The target is a lipid/polyisoprenoid-binding YceI-like domain-containing protein from Streptomycetaceae.

Target sequence: MPLAAGEYEIGPETGRLLVRTFRQGVAARVGHDLLIEAARWEGQVVVSADSATPPTVSVTVDLGALKVLEGTGGVKPLSNGDLRQIHQTMRKMLRTDRHPHAAFTSTAVEIHDDTATVEGDLTLAGRTHPQRLEIQQRDEATLAGTTSVVQSRWGIKPYSGFLGALKLRDAVDIEFTVSLPAR

Starting minibinder sequence: MTRAERDAEKLRFMLSKEDAIELNLEFYRQVEEAGFDPDNISEEQLAEAFEKAYERVMERWRRQ

Folding the sequences together gives this model.
């Protein structure tokens, strides 16, 4: 996965950042899985001219700009009014009035051919914990990545209902793509 | 405000408004009718009460 030395800005104009939530429990059939996009985020990738110096990665996500793209499952489709309520609930869960951004700062990058692992510190809802990203090179200019964020580690209690018969899975899946143009 | 009504708002993250209200109210009714203790309810009891509630609500909606 060779990248030319330089500083690369990344964001929604050159990539996508998606969050997937999953329903669980004996009542799961009535809940929705959600696909959520971060509409506003920015990041930087710095690749050193010195091959012994690993790249660095930093990303900031505006948590107030998370938007539900679709809900799947459930009994009845989610209306626009339902989506507005979900957006308000997400901002409350994430405490965006006090913690408006999630931030990731890399601490180690290991590159193996067309894959990489990025270790870093994820700050979310006022707490910071280690987080690992798995990166795959899709083509010459496109990287794809995944990670799974366990909400409770950041003090975010997953939603549940019907006395626990319907739950939101604690781990939410993050998927992202970035295009890094040739320098 | 009943517990069912208060708890329906918690479901709005995963269900439409209409589904959250109707299913939650029927679920609590089935818990009560079965004599289950909502503060000490097993997963088997949850499944039973929920299945009955689901069938009742689905039947009601089919008639509309």
């Amino acid at each position: 996965m060779p990248l030319a030395a330089g500083e690369y800005e990344i964001g929604p104009e050159t990539g996508r950042l998606l969050v997937r939530t999953f329903r669980q429990g004996v009542a799961a059939r009535v809940g929705h899985d959600l696909l959520i996009e971060a509409a506003r985020w920015e990041g930087q990738v710095v690749v050193s001219a010195d091959s012994a110096t690993p790249p660095t990665v930093s990303v900031t996500v505006d948590l107030g700009a998370l938007k539900v793209l679709e809900g799947t499952g459930g009994v009845k489709p989610l209306s626009n009014g339902d989506l507005r309520q979900i957006h308000q609930t997400m901002r409350k869960m994430l405490r965006t009035d006090r913690h408006p951004h999630a931030a990731f700062t890399s601490t180690a990058v290991e590159i193996h051919d067309d894959t990489a692992t990025v270790e870093g510190d994820l700050t979310l809802a006022g707490r910071t914990h280690p987080q690992r990203l798995e990166i795959q090179q899709r083509d010459e200019a496109t990287l794809a990545g995944t990670t799974s964020v366990v909400q409770s580690r950041w003090g975010i209690k997953p939603y549940s209902g019907f006395l626990g018969a319907l739950k939101l899975r604690d781990a939410v899946d993050i998927e992202f793509t970035v295009s890094l143009p040739a320098r | 405000m009943t517990r069912a009504e208060r708890d329906a708002e918690k479901l709005r993250f995963m269900l439409s408004k209409e589904d959250a209200i109707e299913l939650n109210l029927e679920f609590y009714r089935q818990v009560e009718e079965a004599g289950f203790d909502p503060d000490n309810i097993s997963e088997e009891q949850l499944a039973e009460a929920f299945e009955k509630a689901y069938e009742r609500v689905m039947e009601r909606w089919r008639r509309q």

Every structure and every effect on binding described here comes from computation, not from experiment.

Round 1 makes the binder substitutions M14S/S16L. M14, at the end of helix 1, lies against target R23, L166, K167 and L168, and its backbone hydrogen-bonds to target H32. S16, in the following loop, only grazes the target. The result is a predicted loss. The variant cannot be placed on the target with confidence, so its contacts are unknown and neither substitution can be singled out.

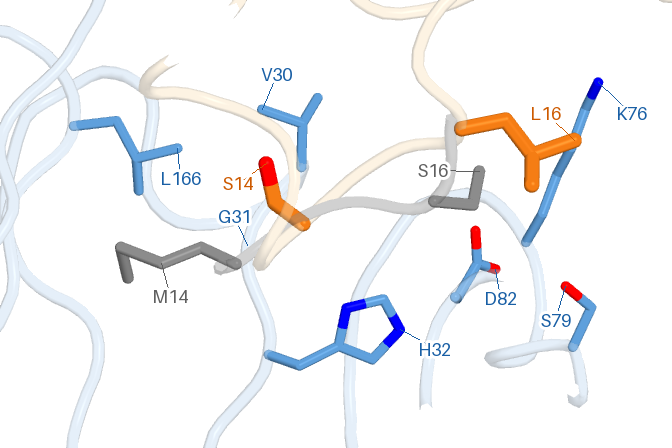
M14S/S16L near target H32, K76, D82 and L166, with old side chains in gray, new ones in orange and target residues in blue. Each close-up shows one of several predicted models, with close polar atoms joined by dashes; a bond that most other predictions lack is treated as absent in the text.

Round 2 tests F13I in helix 1, where the phenylalanine sits among target L34, I86, T89, M90, M93, Y159 and L168. The modelled interaction gets weaker. Isoleucine reaches only I86, T89 and Y159, which suggests that it is too short to fill this largely hydrophobic pocket.

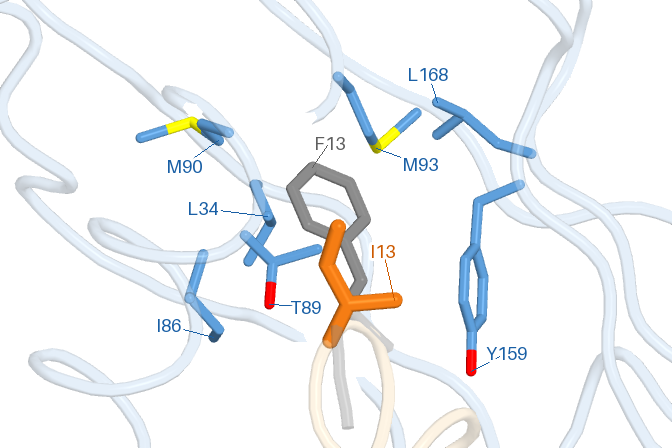
F13I amid target L34, I86, T89, M90, M93, Y159 and L168.

In round 3, A47Q lengthens a helix 3 side chain that touches target V26. The substitution is predicted to be deleterious. Glutamine touches the same valine, and the contacts do not explain the difference.

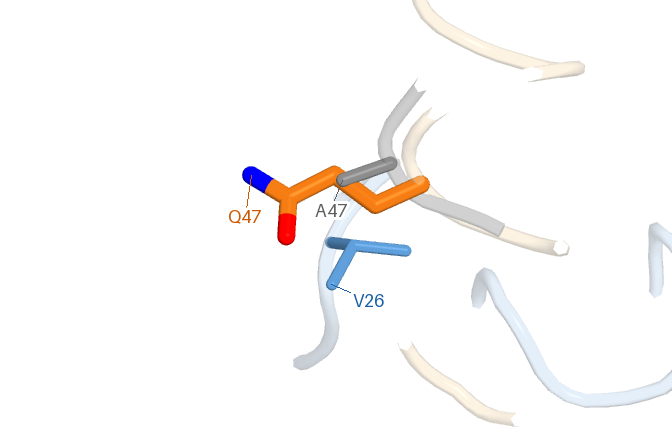
A47Q beside target V26.

Round 4 tries L23F/A47Q. L23, in helix 2, contacts target V30 and F162, while A47 meets target V26. The pair brings a predicted gain and is carried forward in the parent sequence, the design on which new substitutions are made. F23 keeps both partners and adds target V75, and Q47 stays on V26. Binder E18 also settles against target K76, although binder E51 loses its salt bridge to target R29. Since A47Q alone is unfavorable, the credit probably goes to L23F, whose ring spans more of the hydrophobic surface.

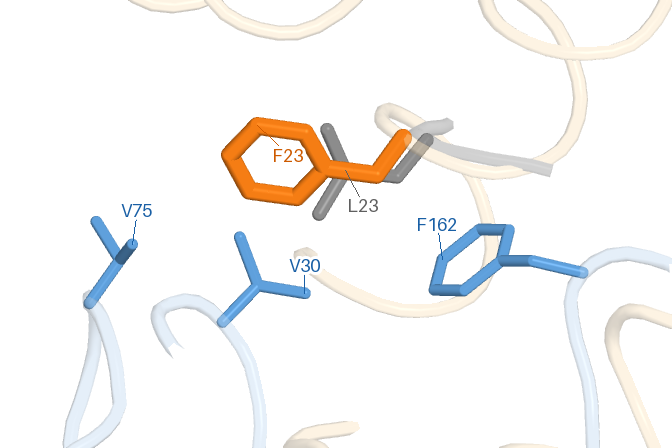
L23F with target V30, V75 and F162.

Round 5 introduces N24S in helix 2, where the asparagine now only brushes target F162. The modelled interaction gets stronger, and S24 joins the parent sequence. Serine makes equally little contact, but binder D7 now lies against target G161 and hydrogen-bonds to the F162 backbone, and the E51 salt bridge returns. Binder K10 and L15 lose contacts with target Y159 and F162, respectively. The benefit seems indirect: a smaller residue may let this target loop settle against helix 1.

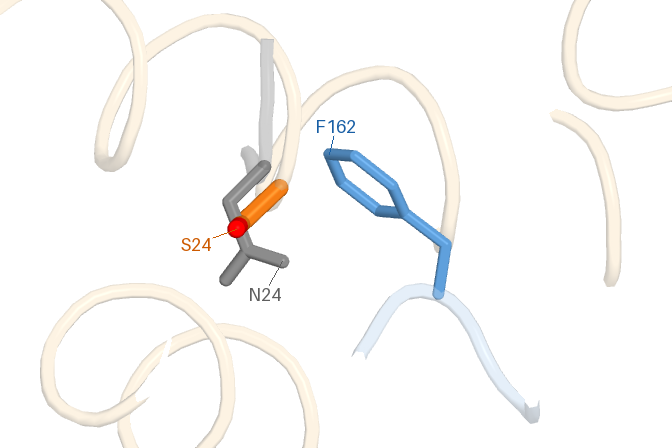
N24S next to target F162.

Round 6 combines R3Y/E18Y. R3, in helix 1, skims target L163, and E18, in helix 2, forms a salt bridge with target K76. A predicted loss follows. Y3 has no stable partner, Y18 hardly reaches K76, and binder R12 and K17 lose their bonds to target D82. Removing the charge opposite K76 is a plausible cause, though the two substitutions are not separated here.

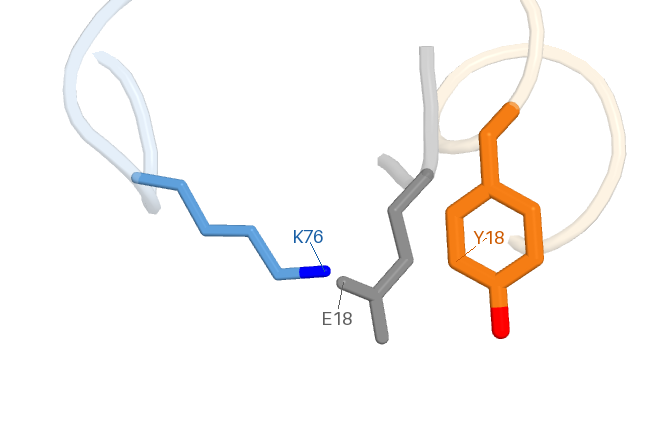
E18Y beside target K76.

Round 7 makes E18W alone, again replacing the glutamate paired with target K76. The modelled interaction gets much weaker. Tryptophan finds no lasting contact with the target, so a bulky neutral ring appears to be a poor exchange for a carboxylate next to this lysine.

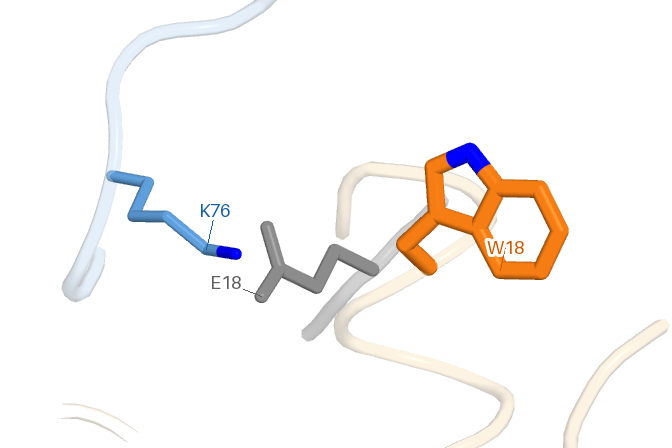
E18W and target K76.

In round 8, R12L replaces a helix 1 arginine that forms a salt bridge with target D82 and leans on Q85. This is predicted to be deleterious. Leucine makes only glancing contact with target Q85, I86 and T89. Binder K17 also loses its hydrogen bond to D82, and binder D19 replaces E18 in the salt bridge to target K76. The nonpolar side chain probably gives too little in return for disturbing this polar network.

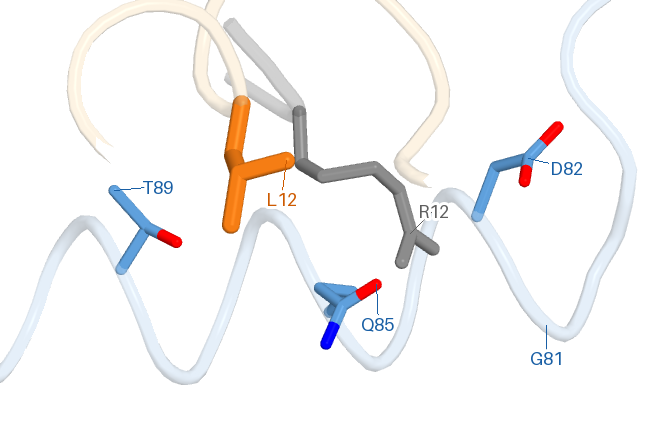
R12L near target D82, Q85 and T89.

Round 9 examines D7T in helix 1, where the aspartate touches target G161 and hydrogen-bonds to the backbone of F162. The predicted loss is large. Threonine touches both residues but lacks the hydrogen bond, suggesting that this bond matters more than simple contact with the loop.

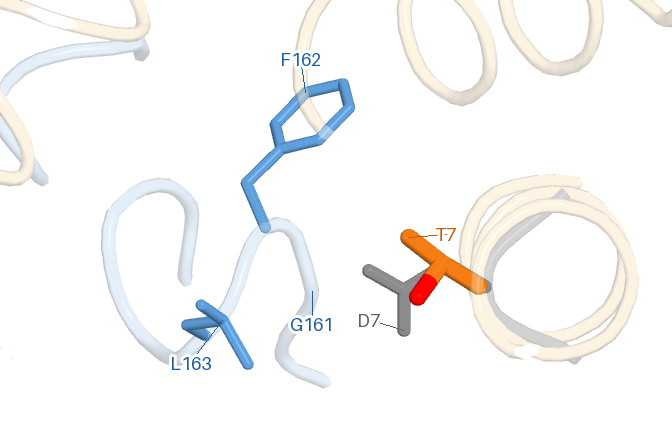
D7T alongside target G161, F162 and L163.

Round 10 alters helix 3 with L46I/F50I. L46 rests on target L163 and A165, and F50 on target A27, V30 and F162. Together they are predicted to be strongly deleterious. I46 loses L163, I50 trades V30 for A165, and binder R12 and K17 let go of target D82. Beta-branched isoleucine may fit both the helix and this surface less well, but the share of each substitution is unknown.

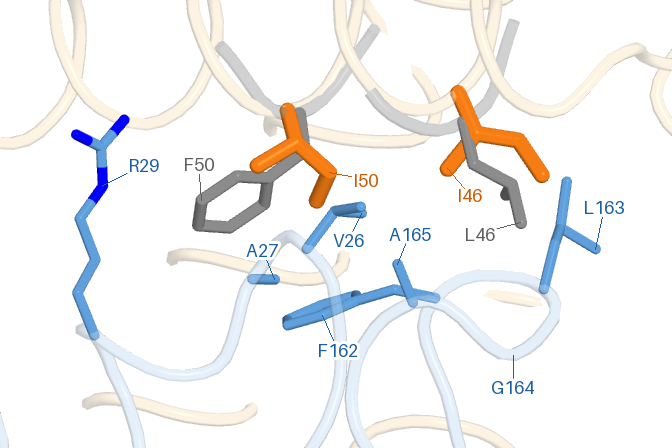
L46I/F50I with target A27, F162, L163 and A165.

Round 11 pairs R12K/Q47I. R12 engages target D82 and Q85, while Q47 contacts target V26. The modelled interaction becomes far weaker. I47 stays on V26, and K12 keeps Q85 but forms no salt bridge despite its charge. Binder contacts with target V75 and K76 also shift or disappear. Lysine may lack the reach and geometry of arginine, although Q47I could contribute too.

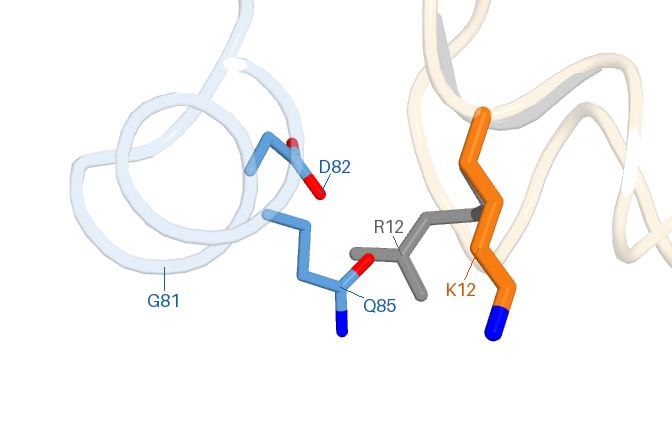
R12K near target G81, D82 and Q85.

In round 12, F13I/F23I replaces two rings: F13 in the pocket that includes target L34, M90 and Y159, and F23 on target V30, V75 and F162. The outcome is a large predicted loss. I13 retains only target T89 and Y159, I23 no longer reaches V75, and the salt bridge from binder R12 breaks. In line with rounds 2 and 4, both sites seem to prefer a large aromatic side chain.

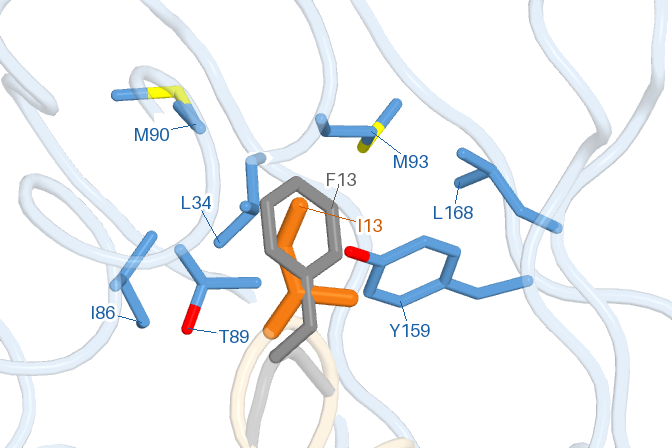
F13I among target L34, I86, T89, M90, Y159 and L168.

Round 13 tests Y54W in helix 3, where the tyrosine lies against target R29 and V30. It is predicted to be neutral, and the parent sequence keeps Y54. Tryptophan holds both contacts and adds target V75, while binder F50 loses target F162, so the changes may cancel.

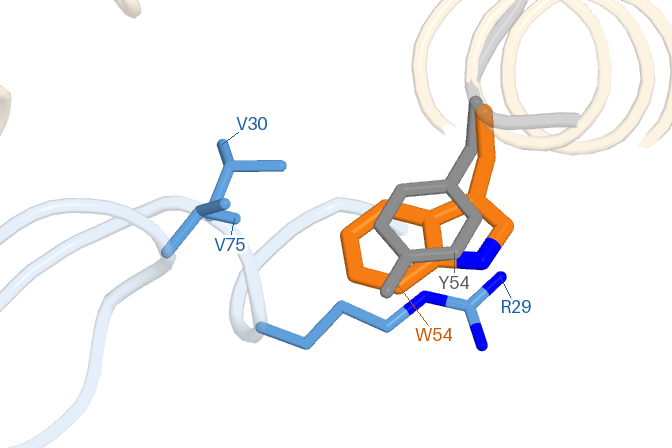
Y54W with target R29, V30 and V75.

Round 14 makes R12A/M14F. R12 contacts target D82 and Q85, and M14 lies along target L166, K167 and L168 with its backbone bonded to H32. The modelled interaction is essentially unchanged, and neither substitution is kept. A12 loses the salt bridge and merely grazes target I86. F14 preserves the methionine's contacts, including the backbone bonds, and adds target R23 and Y159. Its extra packing may offset the missing arginine, but M14F is not tested alone.

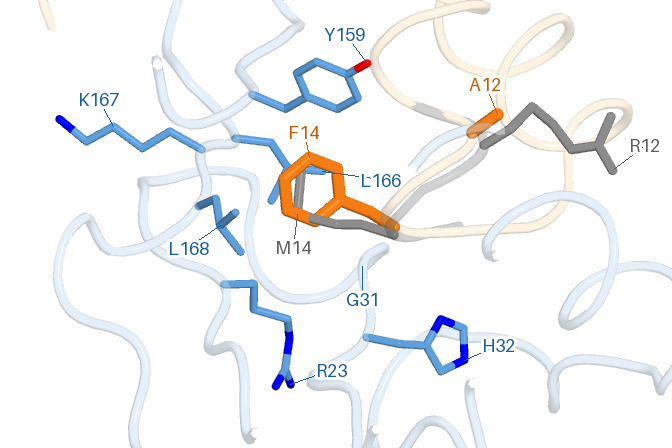
R12A/M14F with target R23, H32, Y159, L166, K167 and L168.

Round 15 tries S24Y, at the helix 2 serine that lightly touches target F162. A large predicted loss results. Tyrosine contacts target G161 and F162 and hydrogen-bonds to the F162 backbone, while binder D7 loses its hold on those residues and binder R12 loses its salt bridge. Binder E18 also comes close to the like-charged target D82. The ring appears to displace D7, so its new contacts may cost more than they bring.

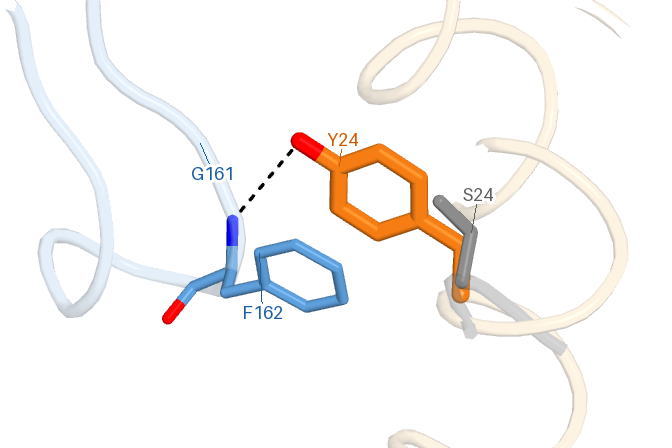
S24Y beside target G161 and F162.

In round 16, W61R replaces a tryptophan near the end of helix 3 that lies on target V75 and K76. The substitution is predicted to be beneficial and enters the parent sequence. Arginine keeps only K76, placing two positive charges close together, and binder F23 and F50 both lose target F162. These contacts do not account for the improvement.

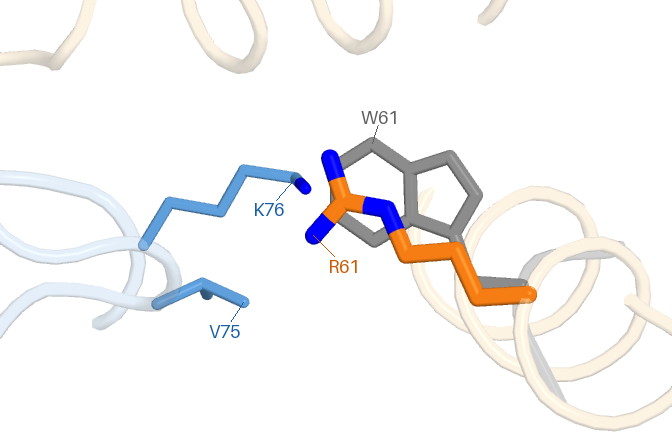
W61R near target V75 and K76.

Round 17 introduces D7M, replacing the aspartate that meets target G161 and the F162 backbone. The modelled interaction weakens. Methionine touches both residues without making the hydrogen bond, and the contacts of binder K10, L11 and M14 rearrange. As with threonine, the missing bond is the likely cost.

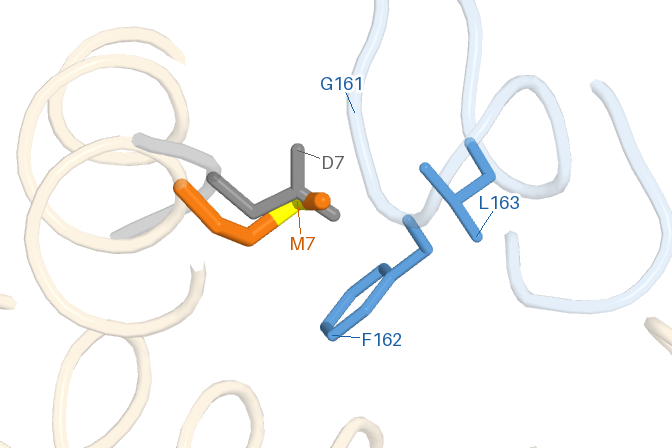
D7M alongside target G161, F162 and L163.

Round 18 combines K10R/L15Y. K10, in helix 1, hydrogen-bonds to the backbone of target S160, and the loop residue L15 sits on target V30 and G31. The pair is predicted to be highly deleterious. R10 keeps the bond and adds target Y159, while Y15 keeps V30 but leaves G31 for target F162 and L166. Binder D19 loses its hydrogen bond to target K76, and binder F50 leaves target R29. The larger tyrosine may shift the binder loop, though K10R cannot be excluded as a cause.

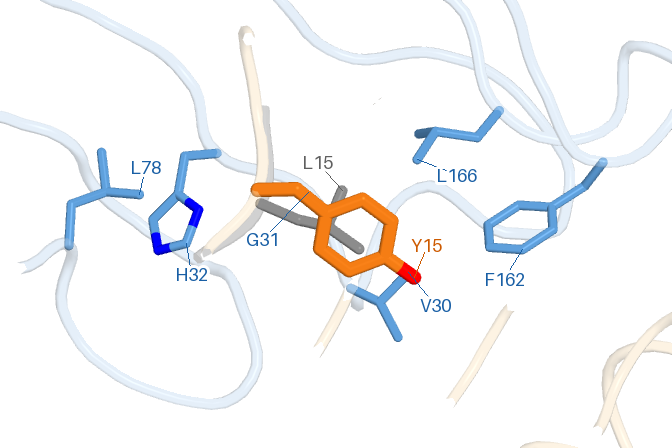
L15Y with target V30, G31, F162 and L166.

The best design is the parent sequence from round 16, which carries L23F/N24S/A47Q/W61R. Its interface is modelled with confidence, and it shows a large predicted gain over the starting minibinder.

Final sequence: MTRAERDAEKLRFMLSKEDAIEFSLEFYRQVEEAGFDPDNISEEQLQEAFEKAYERVMERRRRQ

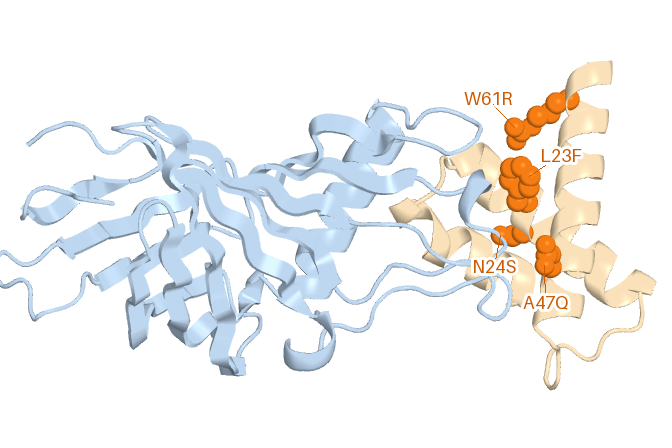
The final complex, with the target in pale blue, the binder in pale orange and the side chains of L23F/N24S/A47Q/W61R as orange spheres.

For this target, the predictions favor a binder with well-fitted hydrophobic anchors. Binder F13 fills the pocket around target L34, I86, M90 and Y159, and binder F23 spans target V30 and V75. Binder L46 covers target L163 and A165, while L15, F50 and Y54 gather around target V30. Position 14 bonds through its backbone to target H32 and lays a large nonpolar side chain along L166 to L168. Tryptophan is tolerated at 54, as is phenylalanine at 14 alongside R12A.

Around these anchors, the predictions favor specific polar partners: aspartate at binder position 7 for the target F162 backbone, arginine at 12 for target D82, and glutamate at 18 beside target K76. They also prefer a small serine at 24 and, for unclear reasons, arginine over tryptophan at 61. They disfavor isoleucine in the position 13 pocket, bulky rings at 18 or 24, and substitutions that give up the hydrogen bond at 7, as well as the pairs L46I/F50I and K10R/L15Y.